Tuning a nanobody against an archaeal DNA repair methyltransferase

The target is a methylated-DNA--[protein]-cysteine S-methyltransferase from Candidatus Woesearchaeota, possibly one domain of the full protein. The site combines a largely nonpolar loop with charged residues on a second loop and neighboring helices. All structures and outcomes here are computed, and none has been measured.

Target sequence: MRLDERVWAFVSKVPEGKVTTYGEIAKALGTKAFRAIGGALSRNPTPIVVPCHRVVKSNGGIGGFFGKKRLISKKRELLEKEGIRFKERSDGLYVDDFKRMLFRF

Starting nanobody: EVQLVESGGGLVQTGGSLRLSCTASGSSSNTRIKGWYRQVPGTQYELVAGINSRDPEYYEDSVKGRFTISRDNAKNTLYLQMNSLKPEDTGMYYCAGLDLKTGKVSWGQGTQVTVSS

The predicted pose of the binder on its target:
């Protein structure tokens, strides 16, 4: 199975109201190819259905959406409707209560 | 295997309304139908509207205020109410769903929506 499909399959297991990280996906795949995982997420053909918006940075930072920083507000909106809260810092938005909200495979 | 079937497309005049339905059949107990997509002639597929377990989660900017996504969990049916239709809304409309246990995505075959001026 191709890398993109493996990434999408893992991401699809992340439940509403939770987030995961590039690192957790990498761990589940047995790889350190973080750039390749980010590429797979940006190529997701079925947003919402495959919930790539639930993938955030390892430090809880919201990160980009489809590889574009200008779509961060859409990502925030999606996650907030699912019950995720954010706190603002000088360098961006971070998932509030990140340890509790983190989904591990 | 799950099969998704769209219905409710057709020809309608500008300003009219259509209601699309998408029903899962087969071994569909684990499948949640979650999104409507469309392909307008000469364009790529775009996400029109998406729904989480409870509420509408996403609408494309061009359809906000005119389209409403909803879901009947008992019937495993996803709906798209399309009001104030415009010629720009013409296209093939597809639903997609997710098997909650396997993570596999399923697509319907599409239903044509044509909006005449």
């Amino acid at each position: 199975m191709r890398l993109d499909e493996r990434v999408w399959a893992f991401v699809s297991k992340v439940p509403e109201g939770k987030v995961t990280t590039y690192g957790e996906i990498a761990k589940a795949l047995g790889t350190k190819a973080f750039r390749a995982i980010g590429g797979a997420l940006s190529r997701n053909p079925t947003p919402i259905v495959v919930p790539c918006h639930r993938v955030v940075k390892s430090n809880g930072g919201i990160g980009g959406f489809f590889g574009k920083k200008r779509l961060i507000s859409k990502k925030r909106e999606l996650l907030e409707k699912e019950g995720i809260r954010f706190k603002e810092r000088s360098d961006g938005l971070y998932v509030d209560d990140f340890k509790r909200m983190l989904f591990r495979f | 295997e799950v099969q998704l079937v769209e219905s409710g497309g057709g020809l309608v005049q500008t300003g009219g309304s259509l209601r699309l339905s998408c029903t899962a059949s087969g071994s569909s107990s684990n499948t949640r139908i979650k999104g409507w997509y469309r392909q307008v002639p000469g364009t790529q597929y775009e996400l029109v509207a998406g729904i989480n377990s409870r509420d509408p989660e996403y609408y494309e900017d061009s359809v906000k205020g005119r389209f409403t996504i909803s879901r009947d969990n008992a019937k495993n049916t996803l709906y798209l109410q399309m009001n104030s239709l415009k010629p720009e809304d013409t296209g093939m409309y597809y639903c997609a769903g997710l098997d909650l246990k396997t993570g596999k995505v399923s697509w319907g075959q599409g239903t044509q929506v044509t909006v005449s001026s």

Numbering is sequential along each chain and follows no antibody scheme. Initially, the binder's framework residues Tyr37, Leu47 and Trp107, along with Leu98 and Val105 of CDR3, cover the target loop from Thr46 to Val49. CDR2 reaches the target's Glu16, Leu78 and Glu82. Substitutions always refer to the binder, and each step modifies the running best and is compared with it.

With Ile51Phe + Pro56Val + Val105Leu, predicted affinity falls sharply. Previously, Val105 rests against the target's Val49, while Ile51 and Pro56 only graze Ile48 and Lys81. The variant has no reliable pose, so crowding by the larger side chains is only a guess. The starting design stays.

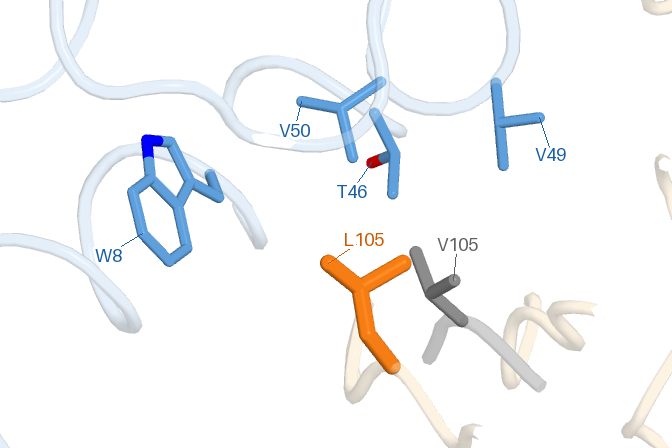
Val105Leu near the target's Trp8, Thr46, Val49 and Val50, with the old side chain gray, the new one orange and target residues blue. Dashes in these pictures mark polar contacts in a single prediction; the text counts only contacts that most of the models share.

Asn52Thr + Ser53Ala + Pro56Val is predicted to stabilize the complex. In CDR2, Thr52 preserves the hydrogen bond to the target's Glu16, and Ala53 loses its side-chain bond but retains the backbone one. Val56 now packs against the target's Lys81, whose long hydrocarbon stem suits a nonpolar neighbor. The binder's Arg54 and Glu57 add backbone bonds to Glu16 and Lys81, and like-charge pairings ease, including Glu57 with the target's Glu82. Any of this may contribute, and all three substitutions carry forward.

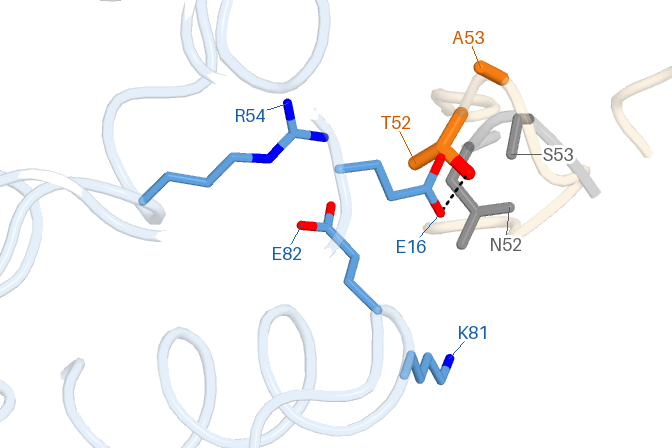
Asn52Thr and Ser53Ala with the target's Glu16, Arg54, Lys81 and Glu82.

Computed binding goes down with Glu57Asp + Ala96Ser + Gly103Ile. Asp57 still bonds to the target's Lys81 through its backbone, Ser96 stays marginal, and Ile103 in CDR3 gains packing on the target's Ala9. Framework salt bridges appear too, but the binder's Ala53 and Arg54 lose their backbone bonds to Glu16, which may outweigh the gains. The set is dropped.

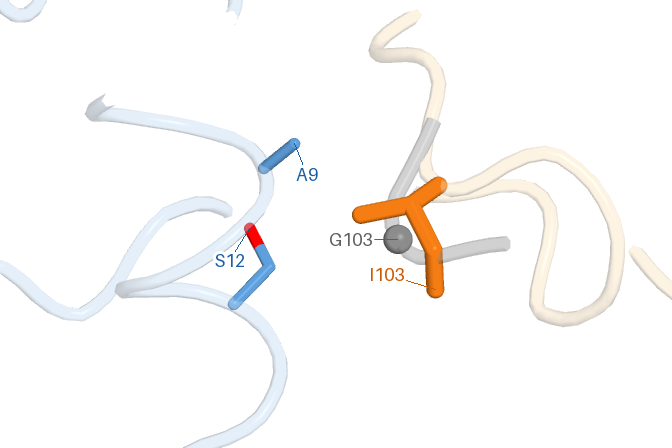
Gly103Ile beside the target's Ala9 and Ser12.

Lys34Glu + Tyr58Leu + Val105Thr leaves predicted affinity about the same. Position 34 in CDR1 lies against the target's Val49 with either charge. Leu58 largely gives up the tyrosine's contact with Ile48 and Leu78, while Thr105, shaped like valine, touches Thr46 as well as Val49. These changes may be minor or may cancel, and none is kept.

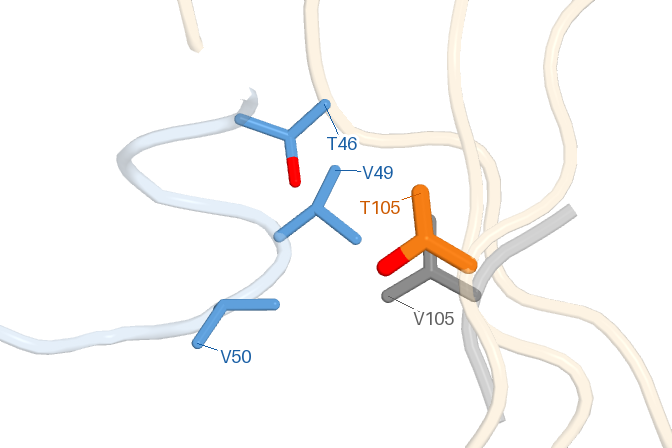
Val105Thr with the target's Thr46, Val49 and Val50.

Ala96Ile + Leu98Phe is predicted to diminish binding greatly. In the running best, Ala96 sits at the edge of the target's Thr46 and Val49, and Leu98 meets Ser12. Both replacements add bulk to CDR3, but without a dependable pose neither can be singled out. The pair is discarded.

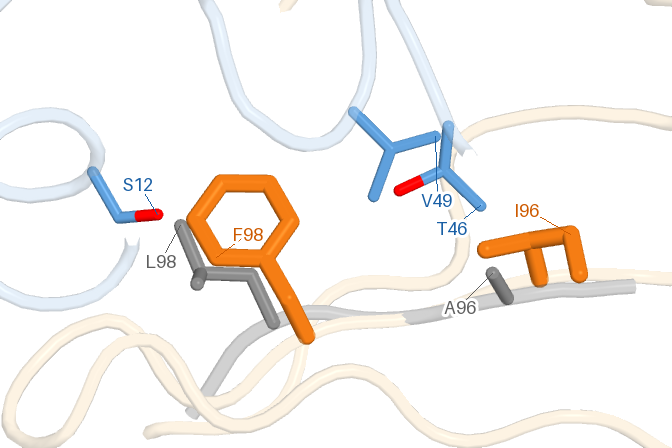
Leu98Phe and Ala96Ile near the target's Ser12, Thr46 and Val49.

For Ile33Gly + Val56Thr + Leu98Tyr + Thr102Val, the modelled interaction gets much stronger. Thr56 keeps the packing on the target's Lys81 and adds a hydrogen bond to Glu16, a natural partner for a hydroxyl, although Ala53 loses its backbone bond there. Tyr98 takes over the contact with Ser12, showing that a ring can fit. Gly33 just brushes Val49, position 102 stays clear of the target, and the binder's Lys64 pairs with the target's Glu77 while nearing the like-charged Lys74. These modest shifts do not fully explain so large a gain. The variant becomes the running best.

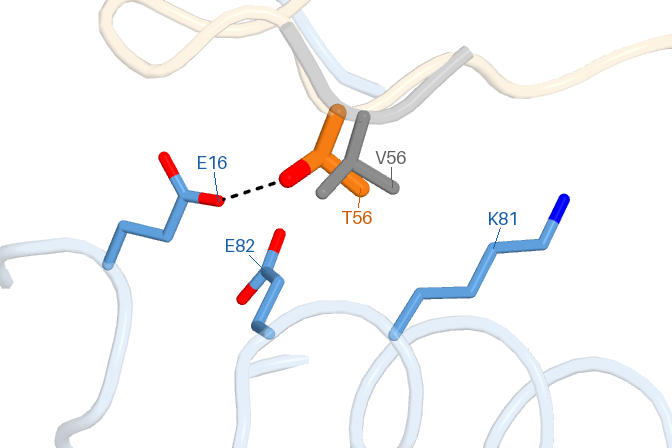
Val56Thr among the target's Glu16, Lys81 and Glu82.

Predicted affinity falls steeply with Arg54Asn + Glu57Asp + Gly97Pro. Asn54 still bonds to the target's Glu16, Asp57 holds Lys81, Pro97 skims Val49 as glycine did, and Tyr98 even gains contacts with Trp8 and Ala9. The contacts do not account for the loss, though proline could strain the base of CDR3. Nothing is retained.

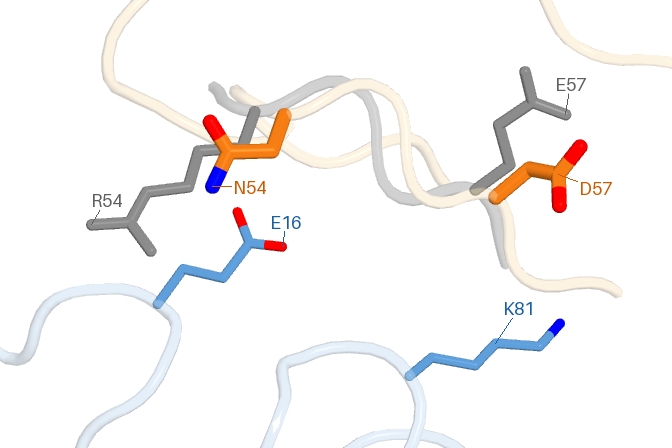
Arg54Asn and Glu57Asp with the target's Glu16 and Lys81.

Arg32Lys + Tyr58Ala + Gly103Asp is predicted to boost binding. Lys32 in CDR1 hydrogen-bonds to the backbone of the target's Ser12, which arginine hardly reached. Ala58 lets go of Leu78 but still meets Ile48, and Tyr98 extends onto Val49. Asp103 brings a negative charge near the target's Lys13, plausibly helpful despite only slight contact at this stage. All three join the running best.

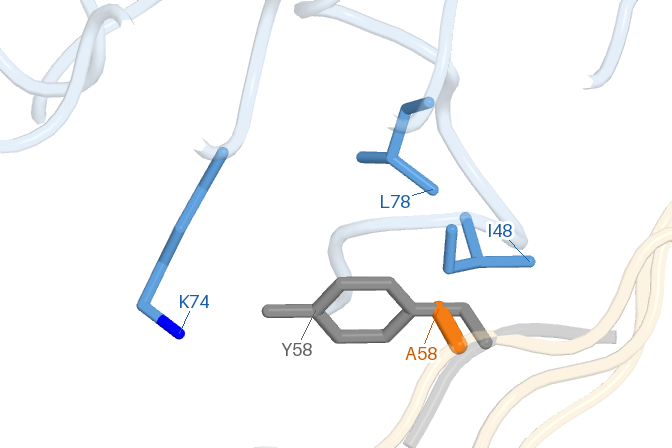
Tyr58Ala beside the target's Ile48, Lys74 and Leu78.

Gly35Asn + Gly97Ser + Tyr98His is predicted to destabilize the complex severely, and no trustworthy pose emerges. Both glycines lie at the margin of the target's Val49, where side chains may not fit, and histidine offers less nonpolar surface than Tyr98 presents to Ser12 and Val49. The running best is unchanged.

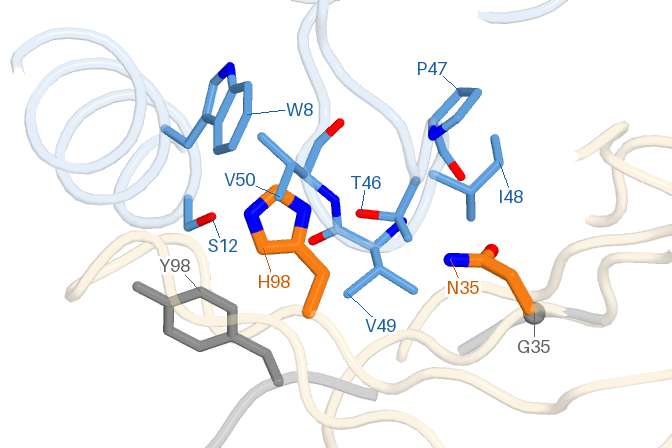
Tyr98His and Gly35Asn, laid onto the earlier design's pose, near the target's Trp8, Ser12 and Thr46 to Val50.

Under Thr31Ile + Gly33Ala + Tyr98Leu, computed binding goes down. Position 31 remains off the interface and position 33 remains marginal. Leu98 reaches the target's Ser12 but not Val49, Lys32 loses its hydrogen bond, and Val105 leaves Thr46 and Val49. Although Tyr37 picks up Val49, the smaller residue at 98 may loosen this region. The set is rejected.

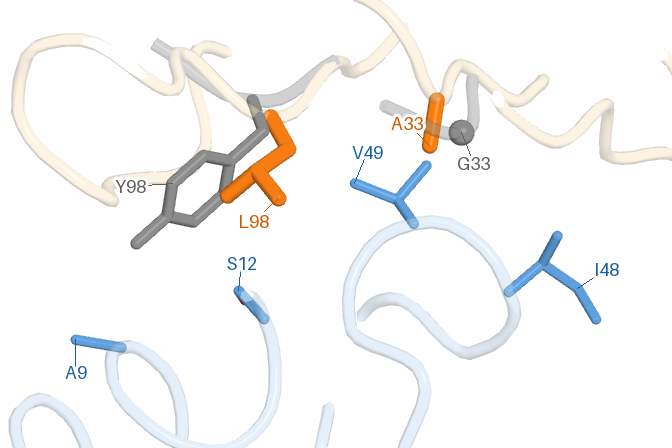
Tyr98Leu and Gly33Ala with the target's Ala9, Ser12, Ile48 and Val49.

With Thr56Val + Glu57Thr, predicted affinity rises. Val56 gives up the hydrogen bond to the target's Glu16 but packs on Glu82 as well as Lys81. Thr57 loses the backbone bond to Lys81 and now only grazes it. Closer nonpolar packing, or removing an acid near Glu82, could outweigh the lost bonds. Both substitutions are adopted.

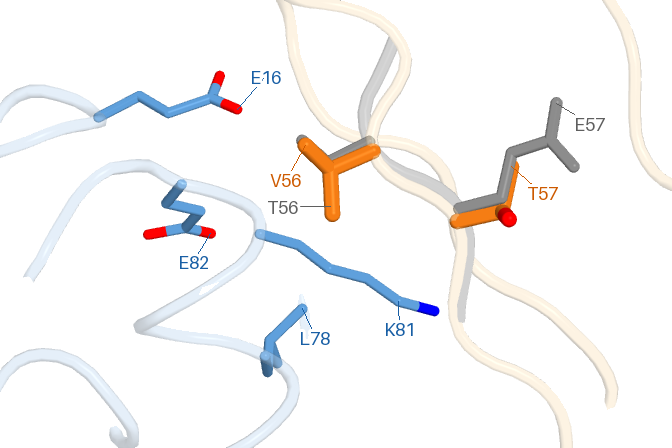
Thr56Val and Glu57Thr with the target's Glu16, Leu78, Lys81 and Glu82.

The modelled interaction gets far weaker with Lys34Val + Gly35Phe. The original residues only skirt the target's Val49, with Lys34 also near Ile48, and the variant cannot be placed with confidence. This is again what a side chain at 35 accompanies, suggesting little room there, though neither variant isolates it. The pair is set aside.

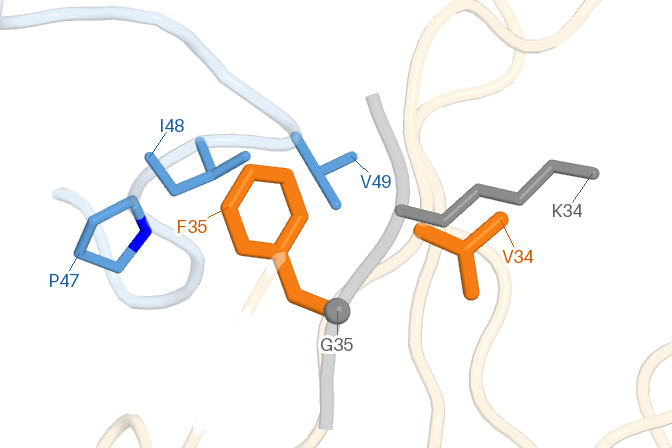
Gly35Phe and Lys34Val, laid onto the earlier design's pose, beside the target's Pro47, Ile48 and Val49.

Lys34Met + Val56Thr + Ala58Tyr is predicted to diminish binding. Met34 stays marginal, Thr56 bonds to the target's Glu16, and Tyr58 spreads across Ile48, Leu78, Lys81 and Glu82, hydrogen-bonding to the last. However, Ala53 and Arg54 lose the backbone bonds to Glu16 that they hold in the running best, and Tyr98 slips off Val49. New contacts may thus come at the expense of better ones. None of the set is kept.

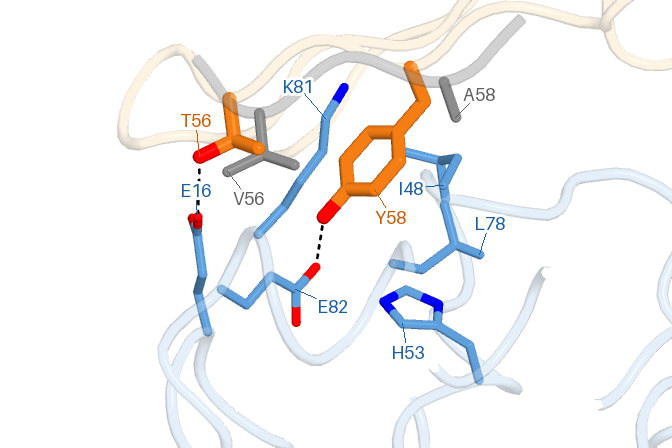
Ala58Tyr and Val56Thr with the target's Glu16, Ile48, His53, Leu78, Lys81 and Glu82.

Computed binding holds roughly steady with Gly33Ser + Arg54Tyr. Ser33 is as peripheral as glycine, and Tyr54 reproduces arginine's backbone bond and packing at the target's Glu16, suggesting that the positive charge is dispensable. CDR3 trades contact with Val49 for Val50 and Ala9, and Lys32 loses its bond to Ser12. The running best stands.

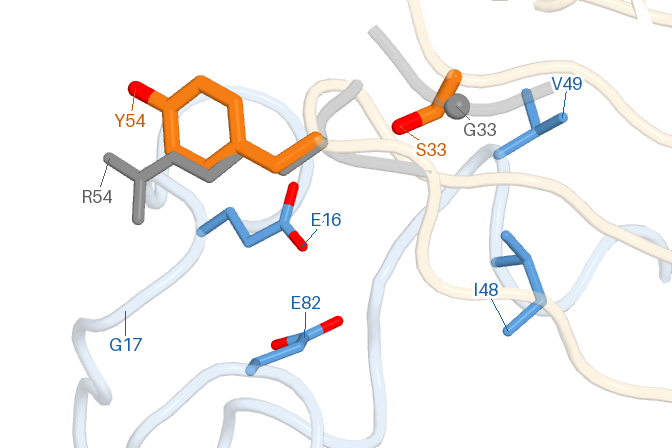
Arg54Tyr and Gly33Ser with the target's Glu16, Gly17, Ile48, Val49 and Glu82.

Val56Thr + Tyr98Leu + Asp99Asn is predicted to destabilize the complex markedly. Thr56 swaps packing on the target's Glu82 for a bond to Glu16, and Ala53 again loses its own. Leu98 once more misses Val49, while position 99 touches nothing steadily before or after. Lost packing is a plausible cause, though an effect on the shape of CDR3 is also possible. The variant is dropped.

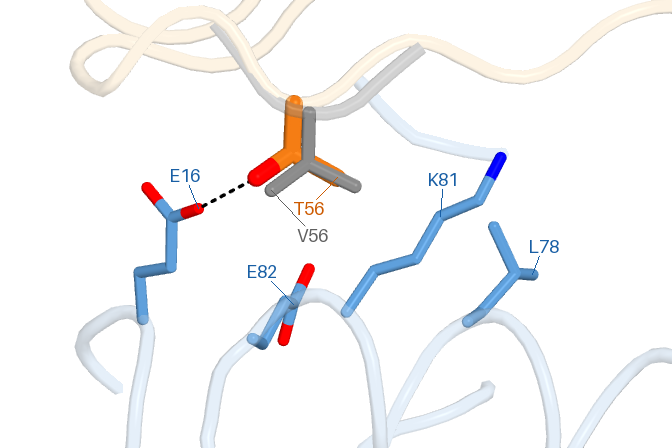
Val56Thr near the target's Glu16, Leu78, Lys81 and Glu82.

With Gly50Leu + Ala58Leu + Val105Ile, computed binding goes down sharply and no reliable pose remains. Gly50 and Ala58 face the target's Ile48, and Val105 covers Thr46 and Val49, so every substitution adds bulk against the same loop. Leu58 appeared earlier without net harm, which casts more suspicion on the other two. They are all discarded.

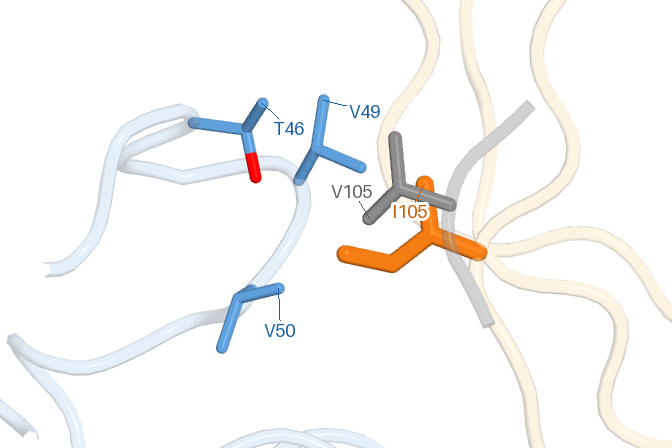
Val105Ile beside the target's Thr46, Val49 and Val50.

The best design overall is the one produced by Thr56Val + Glu57Thr. Relative to the start it carries Arg32Lys + Ile33Gly + Asn52Thr + Ser53Ala + Pro56Val + Glu57Thr + Tyr58Ala + Leu98Tyr + Thr102Val + Gly103Asp. Its predicted affinity is far higher, and its interface is modelled with confidence.

Final nanobody: EVQLVESGGGLVQTGGSLRLSCTASGSSSNTKGKGWYRQVPGTQYELVAGITARDVTAYEDSVKGRFTISRDNAKNTLYLQMNSLKPEDTGMYYCAGYDLKVDKVSWGQGTQVTVSS

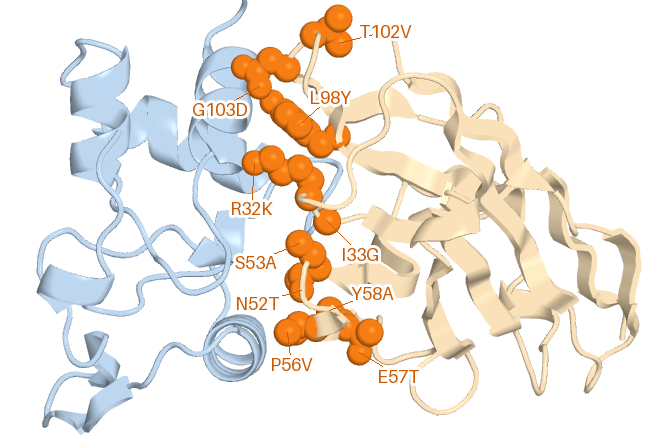
The whole final complex, with the target pale blue, the binder pale orange and side chains that differ from the start as orange spheres.

The predictions favor a binder that covers the target's Thr46 to Val49 loop without crowding it. Framework Tyr37 and Trp107 meet Thr46, with Tyr37 also bonding to the Pro47 backbone. A compact residue such as Val105 suits Thr46 and Val49, Tyr98 spans Ser12 and Val49, and alanine at 58 suffices against Ile48. The target's Glu16 is best served by hydrogen bonds from Thr52 and the backbone of positions 53 and 54, while Lys81 and Glu82 suit nonpolar Val56 beside an uncharged residue at 57. Around the edge, the binder's Lys32 bonds to the Ser12 backbone, Asp103 forms a salt bridge with Lys13, and Asp61 pairs with Arg70 and Lys74.

Because substitutions always came in groups, the cautions are inferences. The predictions disfavor replacing the binder's glycines at 35, 50 and 97, enlarging 96 or 105, and exchanging Tyr98 for leucine or histidine. They also warn against treating extra contacts as progress when the hold on the target's Glu16 or Val49 loosens.